# Changing a nanobody at the edge of an SCP2 domain

A leucine sits in a surface loop of our target, an SCP2 domain-containing protein from Bacillaceae, and side chains from all three binding loops (CDRs) of the starting nanobody gather around it. Nearby lie a strand with backbone available for hydrogen bonding and a helix that mixes greasy and charged residues.

The target sequence: MEKEVIRMLDECKMRYHLKALMPEKPFLVTFDNGSEAMTIALGRRVELAVVSLENPEADFLITGSPGCIQELLNGKEKLSLLSRRNEVKVTGTFRGLLFVESILTLCRVHDSEPVVI

The starting nanobody: EVQLVESGGGLVQPGGSLRLSCAASGVTVSDYSVGWFRQAPGKGREFVATHEITRDGYRTNYADSVKGRFTISRDNAGNSVYLQMNSLRAEDTAVYYCLFQRISSGRYPILFKYWGQGTQVTVSS

Co-folded model of the target and the binder:
């Protein structure tokens, strides 16, 4: 899961022209595959607040099998489609879902040629 | 591959004691903040005890319901985390999970969490 998360974040950074889509306050997203979870911050200034172990919080939580999470992070499946099929469980607002799906789509690695910006 | 294996659960009478262990592989315990959580049937997972890495060492926190009865500890040399549970009560009955958590020091701030599979603790006469 870590490699896929880092690769997606690298793609987002390369496409920095998308900065207008990023919120001023960092939006915290958790990907949980059942045995591990990774929380990232999406925003114009990317910082994680100190997160207490007592009450770990995210703005949006995505739970699914390792395979489903991997396909999602690699941009091979849409978040809204996996959620409708009950292949992932999401916790958060509908606007959160639209935002996260947009980021995952725009920051995917293309199969044919790398996008050079 | 990261693996966390809990052990030491079982059936115990009220007032008894148990010691839970969480053996880690694929990670170094000294790099992580660690904790114990529990989940009773039909309830959400709740905080029990944490041993967090701070800039000056460690910070230990307990849920109010377990203060004075439970003690979290870590063994960095043995790559393990423990929960000593004394004066056990029926309401302590749950599946107990260990948690390892860190924030990366790499290119991006990423919060990593790893959960164990859980060990059952049952307190019954």
């Amino acid at each position: 899961m870590e490699k896929e998360v880092i690769r997606m974040l690298d793609e987002c950074k390369m496409r920095y022209h998308l900065k207008a889509l990023m919120p001023e306050k960092p939006f915290l997203v958790t990907f949980d595959n059942g045995s591990e979870a990774m929380t990232i911050a999406l925003g114009r200034r990317v910082e994680l607040a100190v997160v207490s172990l007592e009450n770990p919080e995210a703005d949006f939580l995505i739970t699914g099998s390792p395979g489903c999470i991997q396909e999602l992070l690699n941009g091979k499946e849409k978040l809204s489609l996996l959620s409708r099929r009950n292949e992932v469980k999401v916790t958060g607002t509908f606007r959160g879902l639209l935002f996260v799906e947009s980021i995952l789509t725009l920051c995917r690695v293309h199969d044919s040629e790398p996008v050079v910006i | 591959e990261v693996q966390l294996v809990e052990s030491g659960g079982g059936l115990v009478q009220p007032g008894g004691s148990l010691r839970l262990s969480c053996a880690a592989s694929g990670v170094t315990v000294s790099d992580y903040s660690v904790g114990w959580f529990r989940q009773a049937p039909g309830k959400g997972r709740e905080f029990v005890a944490t041993h967090e890495i701070t800039r000056d060492g460690y910070r230990t926190n307990y849920a109010d319901s377990v203060k004075g009865r439970f003690t979290i500890s870590r063994d960095n040399a043995g790559n393990s985390v423990y929960l000593q549970m004394n004066s056990l009560r029926a309401e302590d009955t749950a599946v107990y999970y260990c948690l390892f958590q860190r924030i990366s020091s790499g290119r991006y701030p990423i919060l990593f969490k790893y959960w164990g599979q859980g060990t059952q603790v049952t307190v019954s006469s």

That leucine is the target's Leu53, and its neighbour Glu54 meets the nanobody framework. The nanobody's CDR3 runs along the target strand at Ala37 to Ile40 and reaches the helix at Leu9 and Asp10. Numbering is sequential along each chain and follows no antibody scheme.

Every structure and outcome here is computed, not measured. Each mutant is compared with the parent, meaning the best design so far.

1. True or false: does K113S strengthen predicted binding? True, it improves, and this mutant becomes the parent. In CDR3, Lys113 lies against the target's Ala37 and Pro56 and shares a backbone hydrogen bond with Ala37. Serine keeps the bond but gives up the packing. Elsewhere, the nanobody gains contacts with the target's Glu54 and Pro56 and loses some with Leu53, so the benefit may come from a resettling of the wider interface.

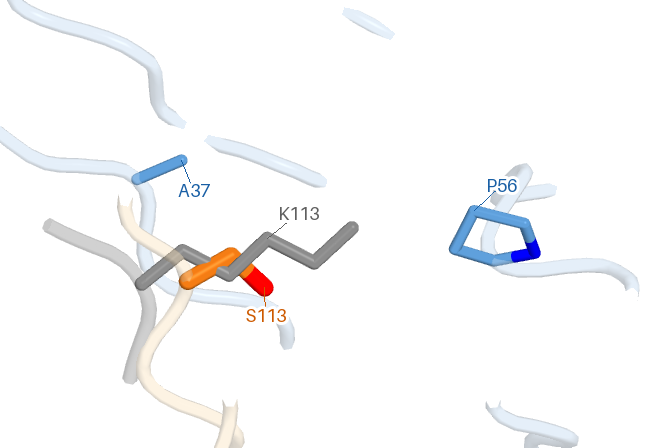
K113S beside target Ala37 and Pro56, with the old side chain gray, the new one orange and target residues blue. Dashes in these pictures mark polar contacts in a single prediction; the discussion ignores those that don't recur across predictions.

2. What does L111P do to binding? It is predicted to impair it severely. The nanobody's Leu111 touches the target's Thr39 and Val51 and pairs backbone to backbone with Thr39. The mutant cannot be placed reliably on the target. Proline lacks an amide hydrogen and restricts the backbone, so it plausibly disrupts this strand pairing.

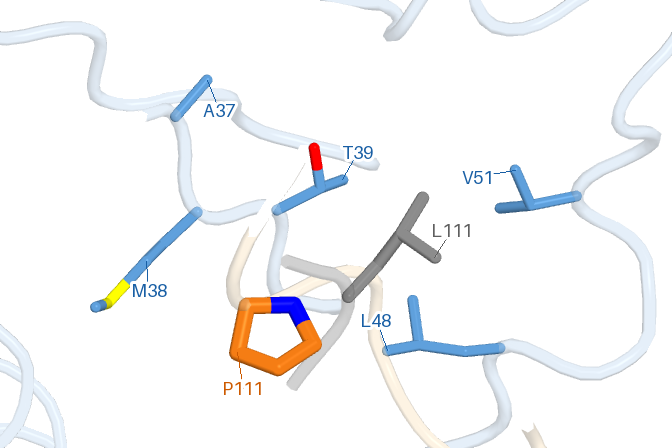
L111P laid onto the parent's pose, near target Thr39 and Val51.

3. Is the mutant with L111E, F112Y and S113R a stronger binder than the parent? No, it is predicted to be far weaker, with no dependable bound structure. Glutamate brings a charge to where leucine meets the target's Val51, and tyrosine adds a hydroxyl to the ring lying against its Glu2 and Met38. Burying either group could be costly, but the three changes cannot be separated.

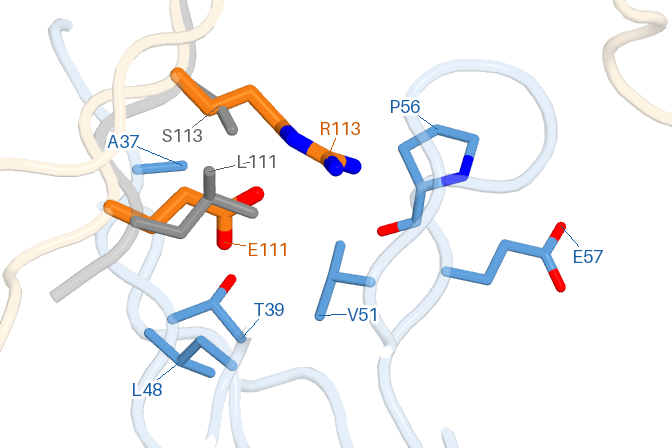
L111E and S113R laid onto the parent's pose, near target Thr39, Val51 and Pro56.

4. Would S113Y make a stronger or a weaker candidate? Much weaker, by the prediction. Tyrosine keeps serine's backbone bond to the target's Ala37, adds packing against Ala37 and Pro56, and hydrogen bonds to the Pro56 backbone. Meanwhile, the nanobody's Leu99 leaves the target's Leu53 as Glu52 meets it. These contacts don't explain so large a loss.

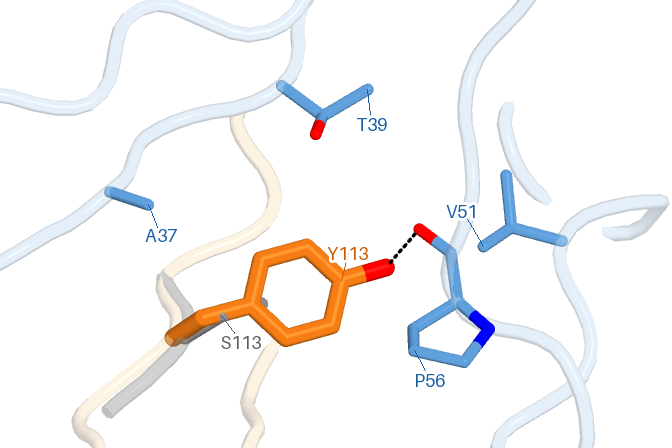
S113Y beside target Ala37 and Pro56.

5. Is it true that Y108V strengthens binding? False, predicted binding falls sharply. In the parent, Tyr108 of CDR3 rests on Ile6, Leu9 and Asp10 of the target helix and hydrogen bonds to both the side chain and backbone of Asp10. The mutant has no trustworthy pose. Valine is probably too short to cover this patch, and its side chain cannot hydrogen bond.

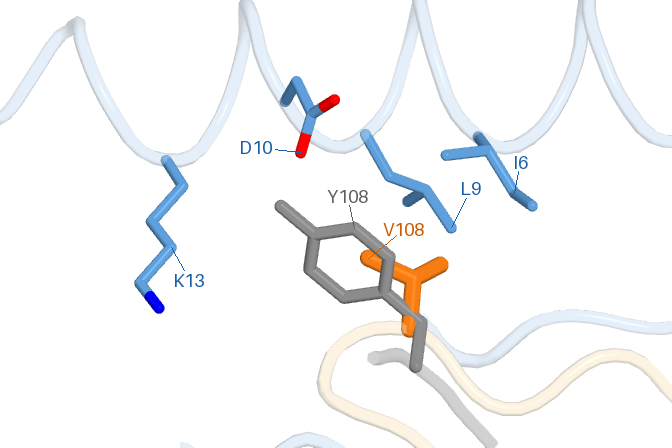
Y108V laid onto the parent's pose, near target Ile6, Leu9 and Asp10.

6. How does binding respond to L111V? It is essentially unchanged in the model, so the parent stays. Valine keeps the backbone bond to the target's Thr39 and the contact with Val51, while losing leucine's packing on Thr39. The nanobody's Ser33 and Glu52 also return to the target's Leu53. A smaller hydrophobic residue that suits strands seems sufficient here.

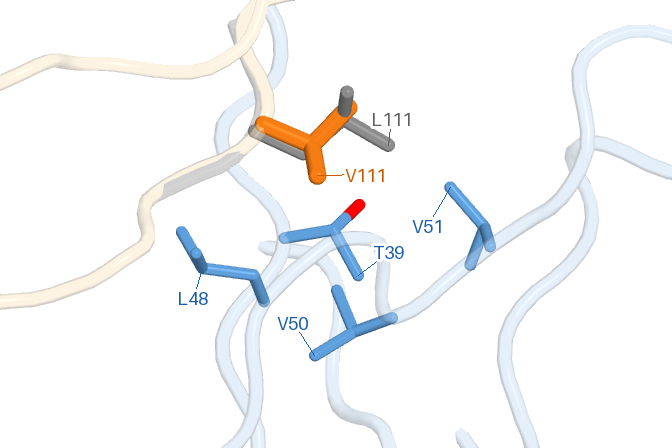
L111V beside target Thr39, Leu48 and Val51.

7. Do E52A, L111V and S113R together give a stronger binder than the parent? No, the modelled binding is weaker. Position 52 in CDR2 only grazes the target's Leu53, before and after. Val111 touches the target's Leu48 and Val51, while Arg113 adds a hydrogen bond to its Thr39 and contact with Pro56. Among other shifts, the nanobody's Leu99 loses both Leu53 and Pro56, which may offset those gains, though no single change can be blamed.

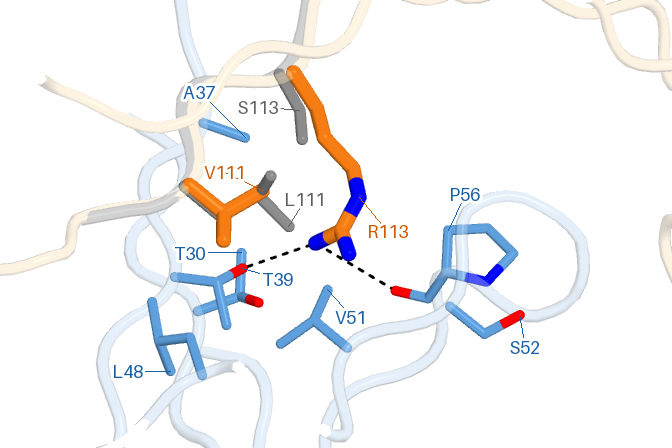
L111V and S113R beside target Thr39, Leu48, Val51 and Pro56.

8. Would I103L, I110L and F112L make a stronger or a weaker candidate? Far weaker, the model suggests. The nanobody's Ile110 nestles among the target's Val5, Met38 and Ile40, and leucine there loses Ile40. Leu112 only brushes the strand, whereas Phe112 rests on the target's Glu2 and Met38, and position 103 loses its faint touch on Leu48. All three stay hydrophobic, which suggests that shape matters as well as greasiness.

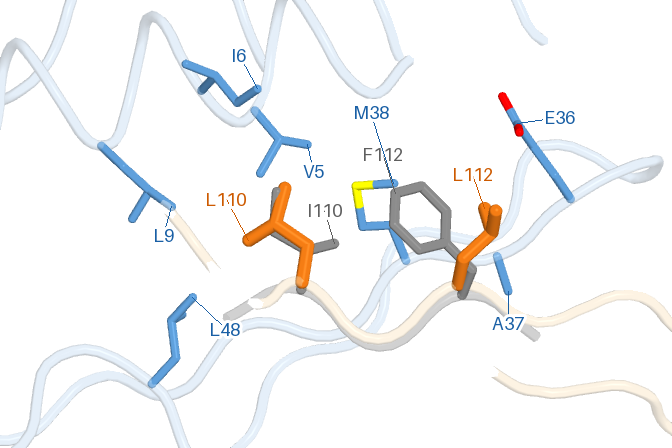
I110L and F112L beside target Val5, Leu9 and Met38.

9. True or false: do R102F, L111M and S113Q strengthen binding? False, computed binding is much weaker. In the parent, Arg102 has no lasting contact with the target, while Leu111 and Ser113 pair with its strand at Thr39 and Ala37. The mutant's placement is too uncertain to show what is lost, so the cause stays open.

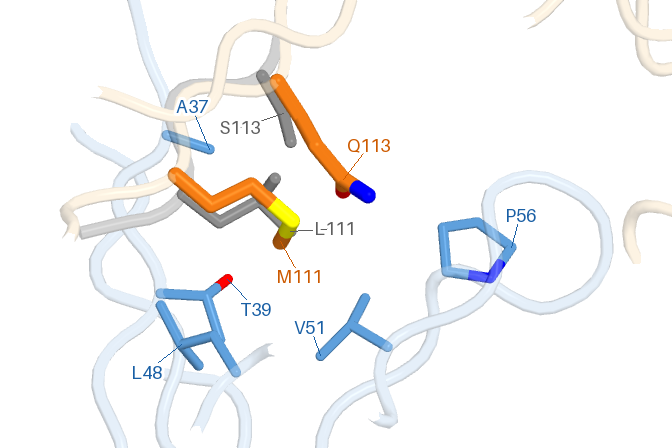
L111M and S113Q laid onto the parent's pose, near target Ala37, Thr39 and Val51.

10. What is the effect of Y108R? Predicted binding is badly impaired, and no reliable complex emerges. Arginine could in principle form a salt bridge with the target's Asp10, but the nanobody's Arg107 already does so. Together with the valine result, this suggests that the helix favors tyrosine's flat ring and hydroxyl over a small greasy group or another positive charge.

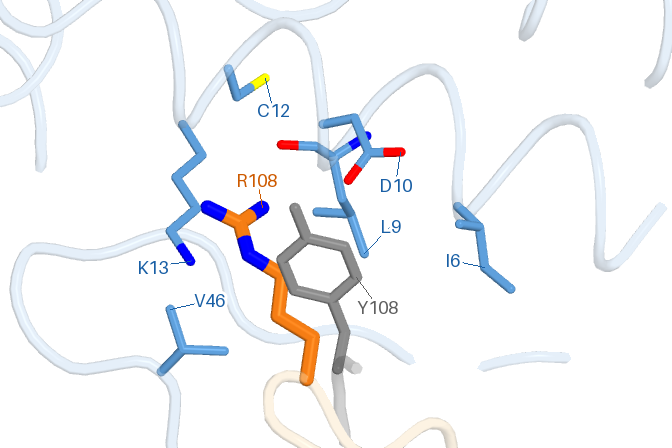
Y108R laid onto the parent's pose, near target Leu9, Asp10 and Lys13.

11. Is the P109V mutant a stronger binder than the parent? No, it is expected to be weaker. Pro109 of CDR3 sits against Val46 and Leu48 in a target loop, and valine keeps only Leu48. The lost contact may account for the drop, and proline's rigidity may also help position the neighbouring Tyr108 and Ile110.

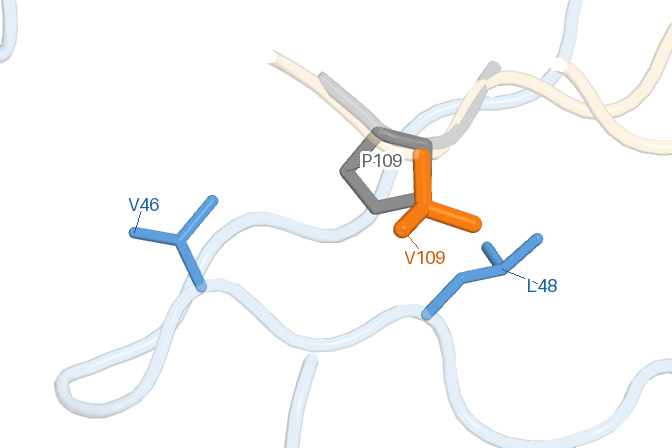
P109V beside target Val46 and Leu48.

12. Would R107Y, Y108F and S113A give a stronger or a weaker candidate? Much weaker, going by the prediction, which finds no convincing pose. The first change removes the charge that pairs with the target's Asp10, and the second removes a hydroxyl able to bond to that same residue. Losing this polar anchor is a plausible cause, though the alanine facing the target's Ala37 could also contribute.

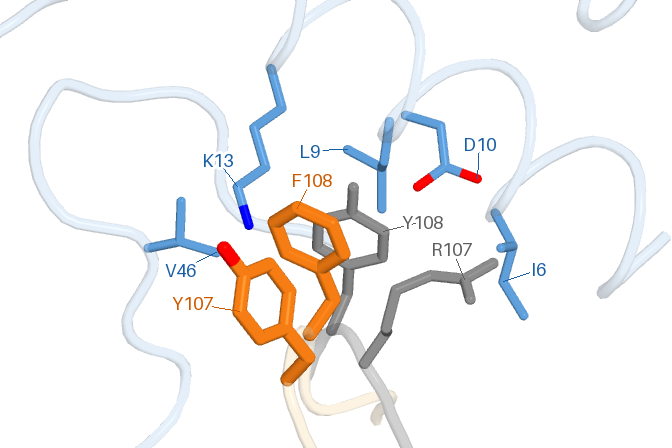
R107Y and Y108F laid onto the parent's pose, near target Ile6, Asp10 and Lys13.

13. Is it true that L111V, F112S and S113R strengthen binding? True, predicted binding improves, and all three pass into the new parent. Val111 keeps contact with the target's Val51, Ser112 keeps Met38 but gives up Glu2, and the backbone bonds to Thr39 and Ala37 survive. Arg113 now lies on the target's Pro56 and hydrogen bonds to the Leu53 backbone. The nanobody's Gln101 and Trp115 gain bonds to the target backbone at Val51 and Ser35, respectively, although some packing on Glu54 and Pro56 goes. Mutant 7 shares L111V and S113R yet fares worse, so the credit belongs to the combination.

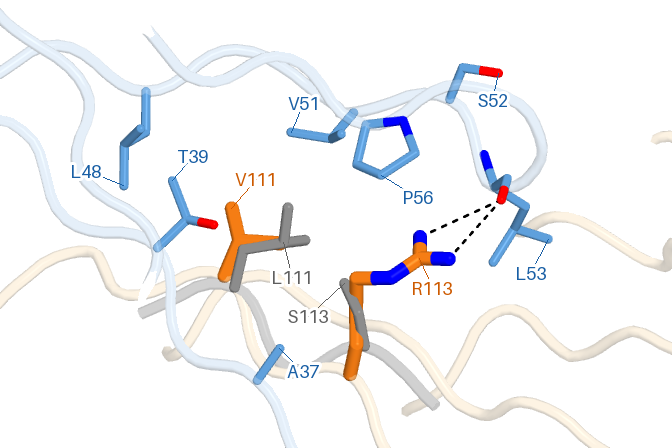
L111V and S113R beside target Thr39, Val51, Leu53 and Pro56.

14. How does binding fare with I103H, R107Y and I110R? It is heavily impaired in the model, with no credible bound arrangement. The parent's Ile103 only skims the target's Leu48 to Val50, but Arg107 supplies the salt bridge to Asp10, and Ile110 occupies the patch formed by Val5, Met38 and Ile40. Removing a paired charge while pushing another into a hydrophobic site is a likely explanation.

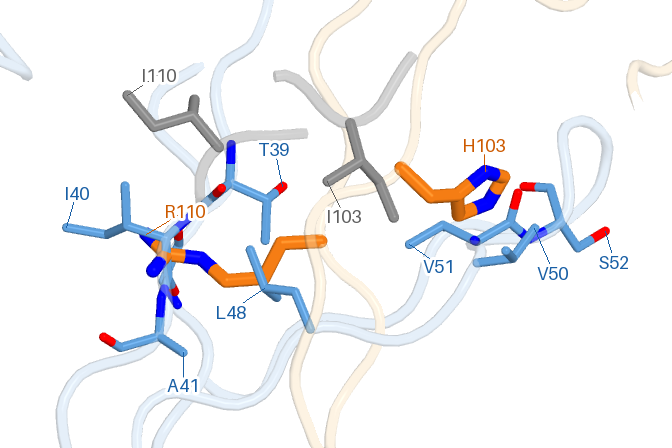
I103H and I110R laid onto the parent's pose, near target Ile40, Leu48 and Val50.

15. Is the mutant with L99R, I110Q and S112Y a stronger binder than the parent? No, it is predicted to be far weaker and cannot be positioned with confidence. The nanobody's Leu99 rests on the target's Leu53, and Ile110 on its Val5, Met38 and Ile40, so two hydrophobic contacts receive polar replacements. That mismatch probably hurts, although the effect of Tyr112, replacing a serine that touches Met38, is not isolated.

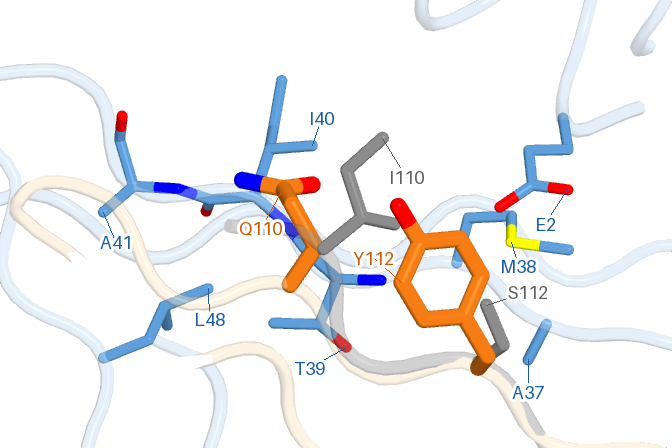
I110Q and S112Y laid onto the parent's pose, near target Glu2, Met38 and Ile40.

The best design overall is mutant 13. It differs from the start by L111V, F112S and K113R, and it is predicted to bind far better than the start, with a confidently modelled interface.

Its sequence: EVQLVESGGGLVQPGGSLRLSCAASGVTVSDYSVGWFRQAPGKGREFVATHEITRDGYRTNYADSVKGRFTISRDNAGNSVYLQMNSLRAEDTAVYYCLFQRISSGRYPIVSRYWGQGTQVTVSS

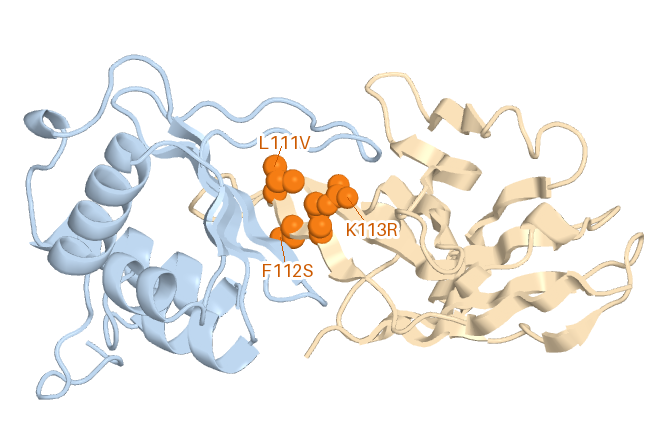
The final complex, with the target pale blue, the nanobody pale orange and side chains that differ from the start as orange spheres.

So what does this target want from a binder? The predictions favor a CDR3 that pairs backbone to backbone with the target's Thr39, Ala37 and Ser35, through nanobody positions 111, 113 and 115. They favor Arg107 and Tyr108 at the target's Asp10, Pro109 against its Val46 and Leu48, and Ile110 among its Val5, Met38 and Ile40. Position 111 accepts leucine or valine, and the best combination joins valine with a small Ser112 and a long Arg113 reaching the target's loop. There, the nanobody's Leu99 and its neighbours cover Leu53.

The predictions argue against proline at 111, tyrosine at 113, valine at 109, and valine or arginine at 108. Polar residues at 99 or 110 and loss of the charge at 107 also look unfavorable, though that evidence comes only from mutants carrying several changes.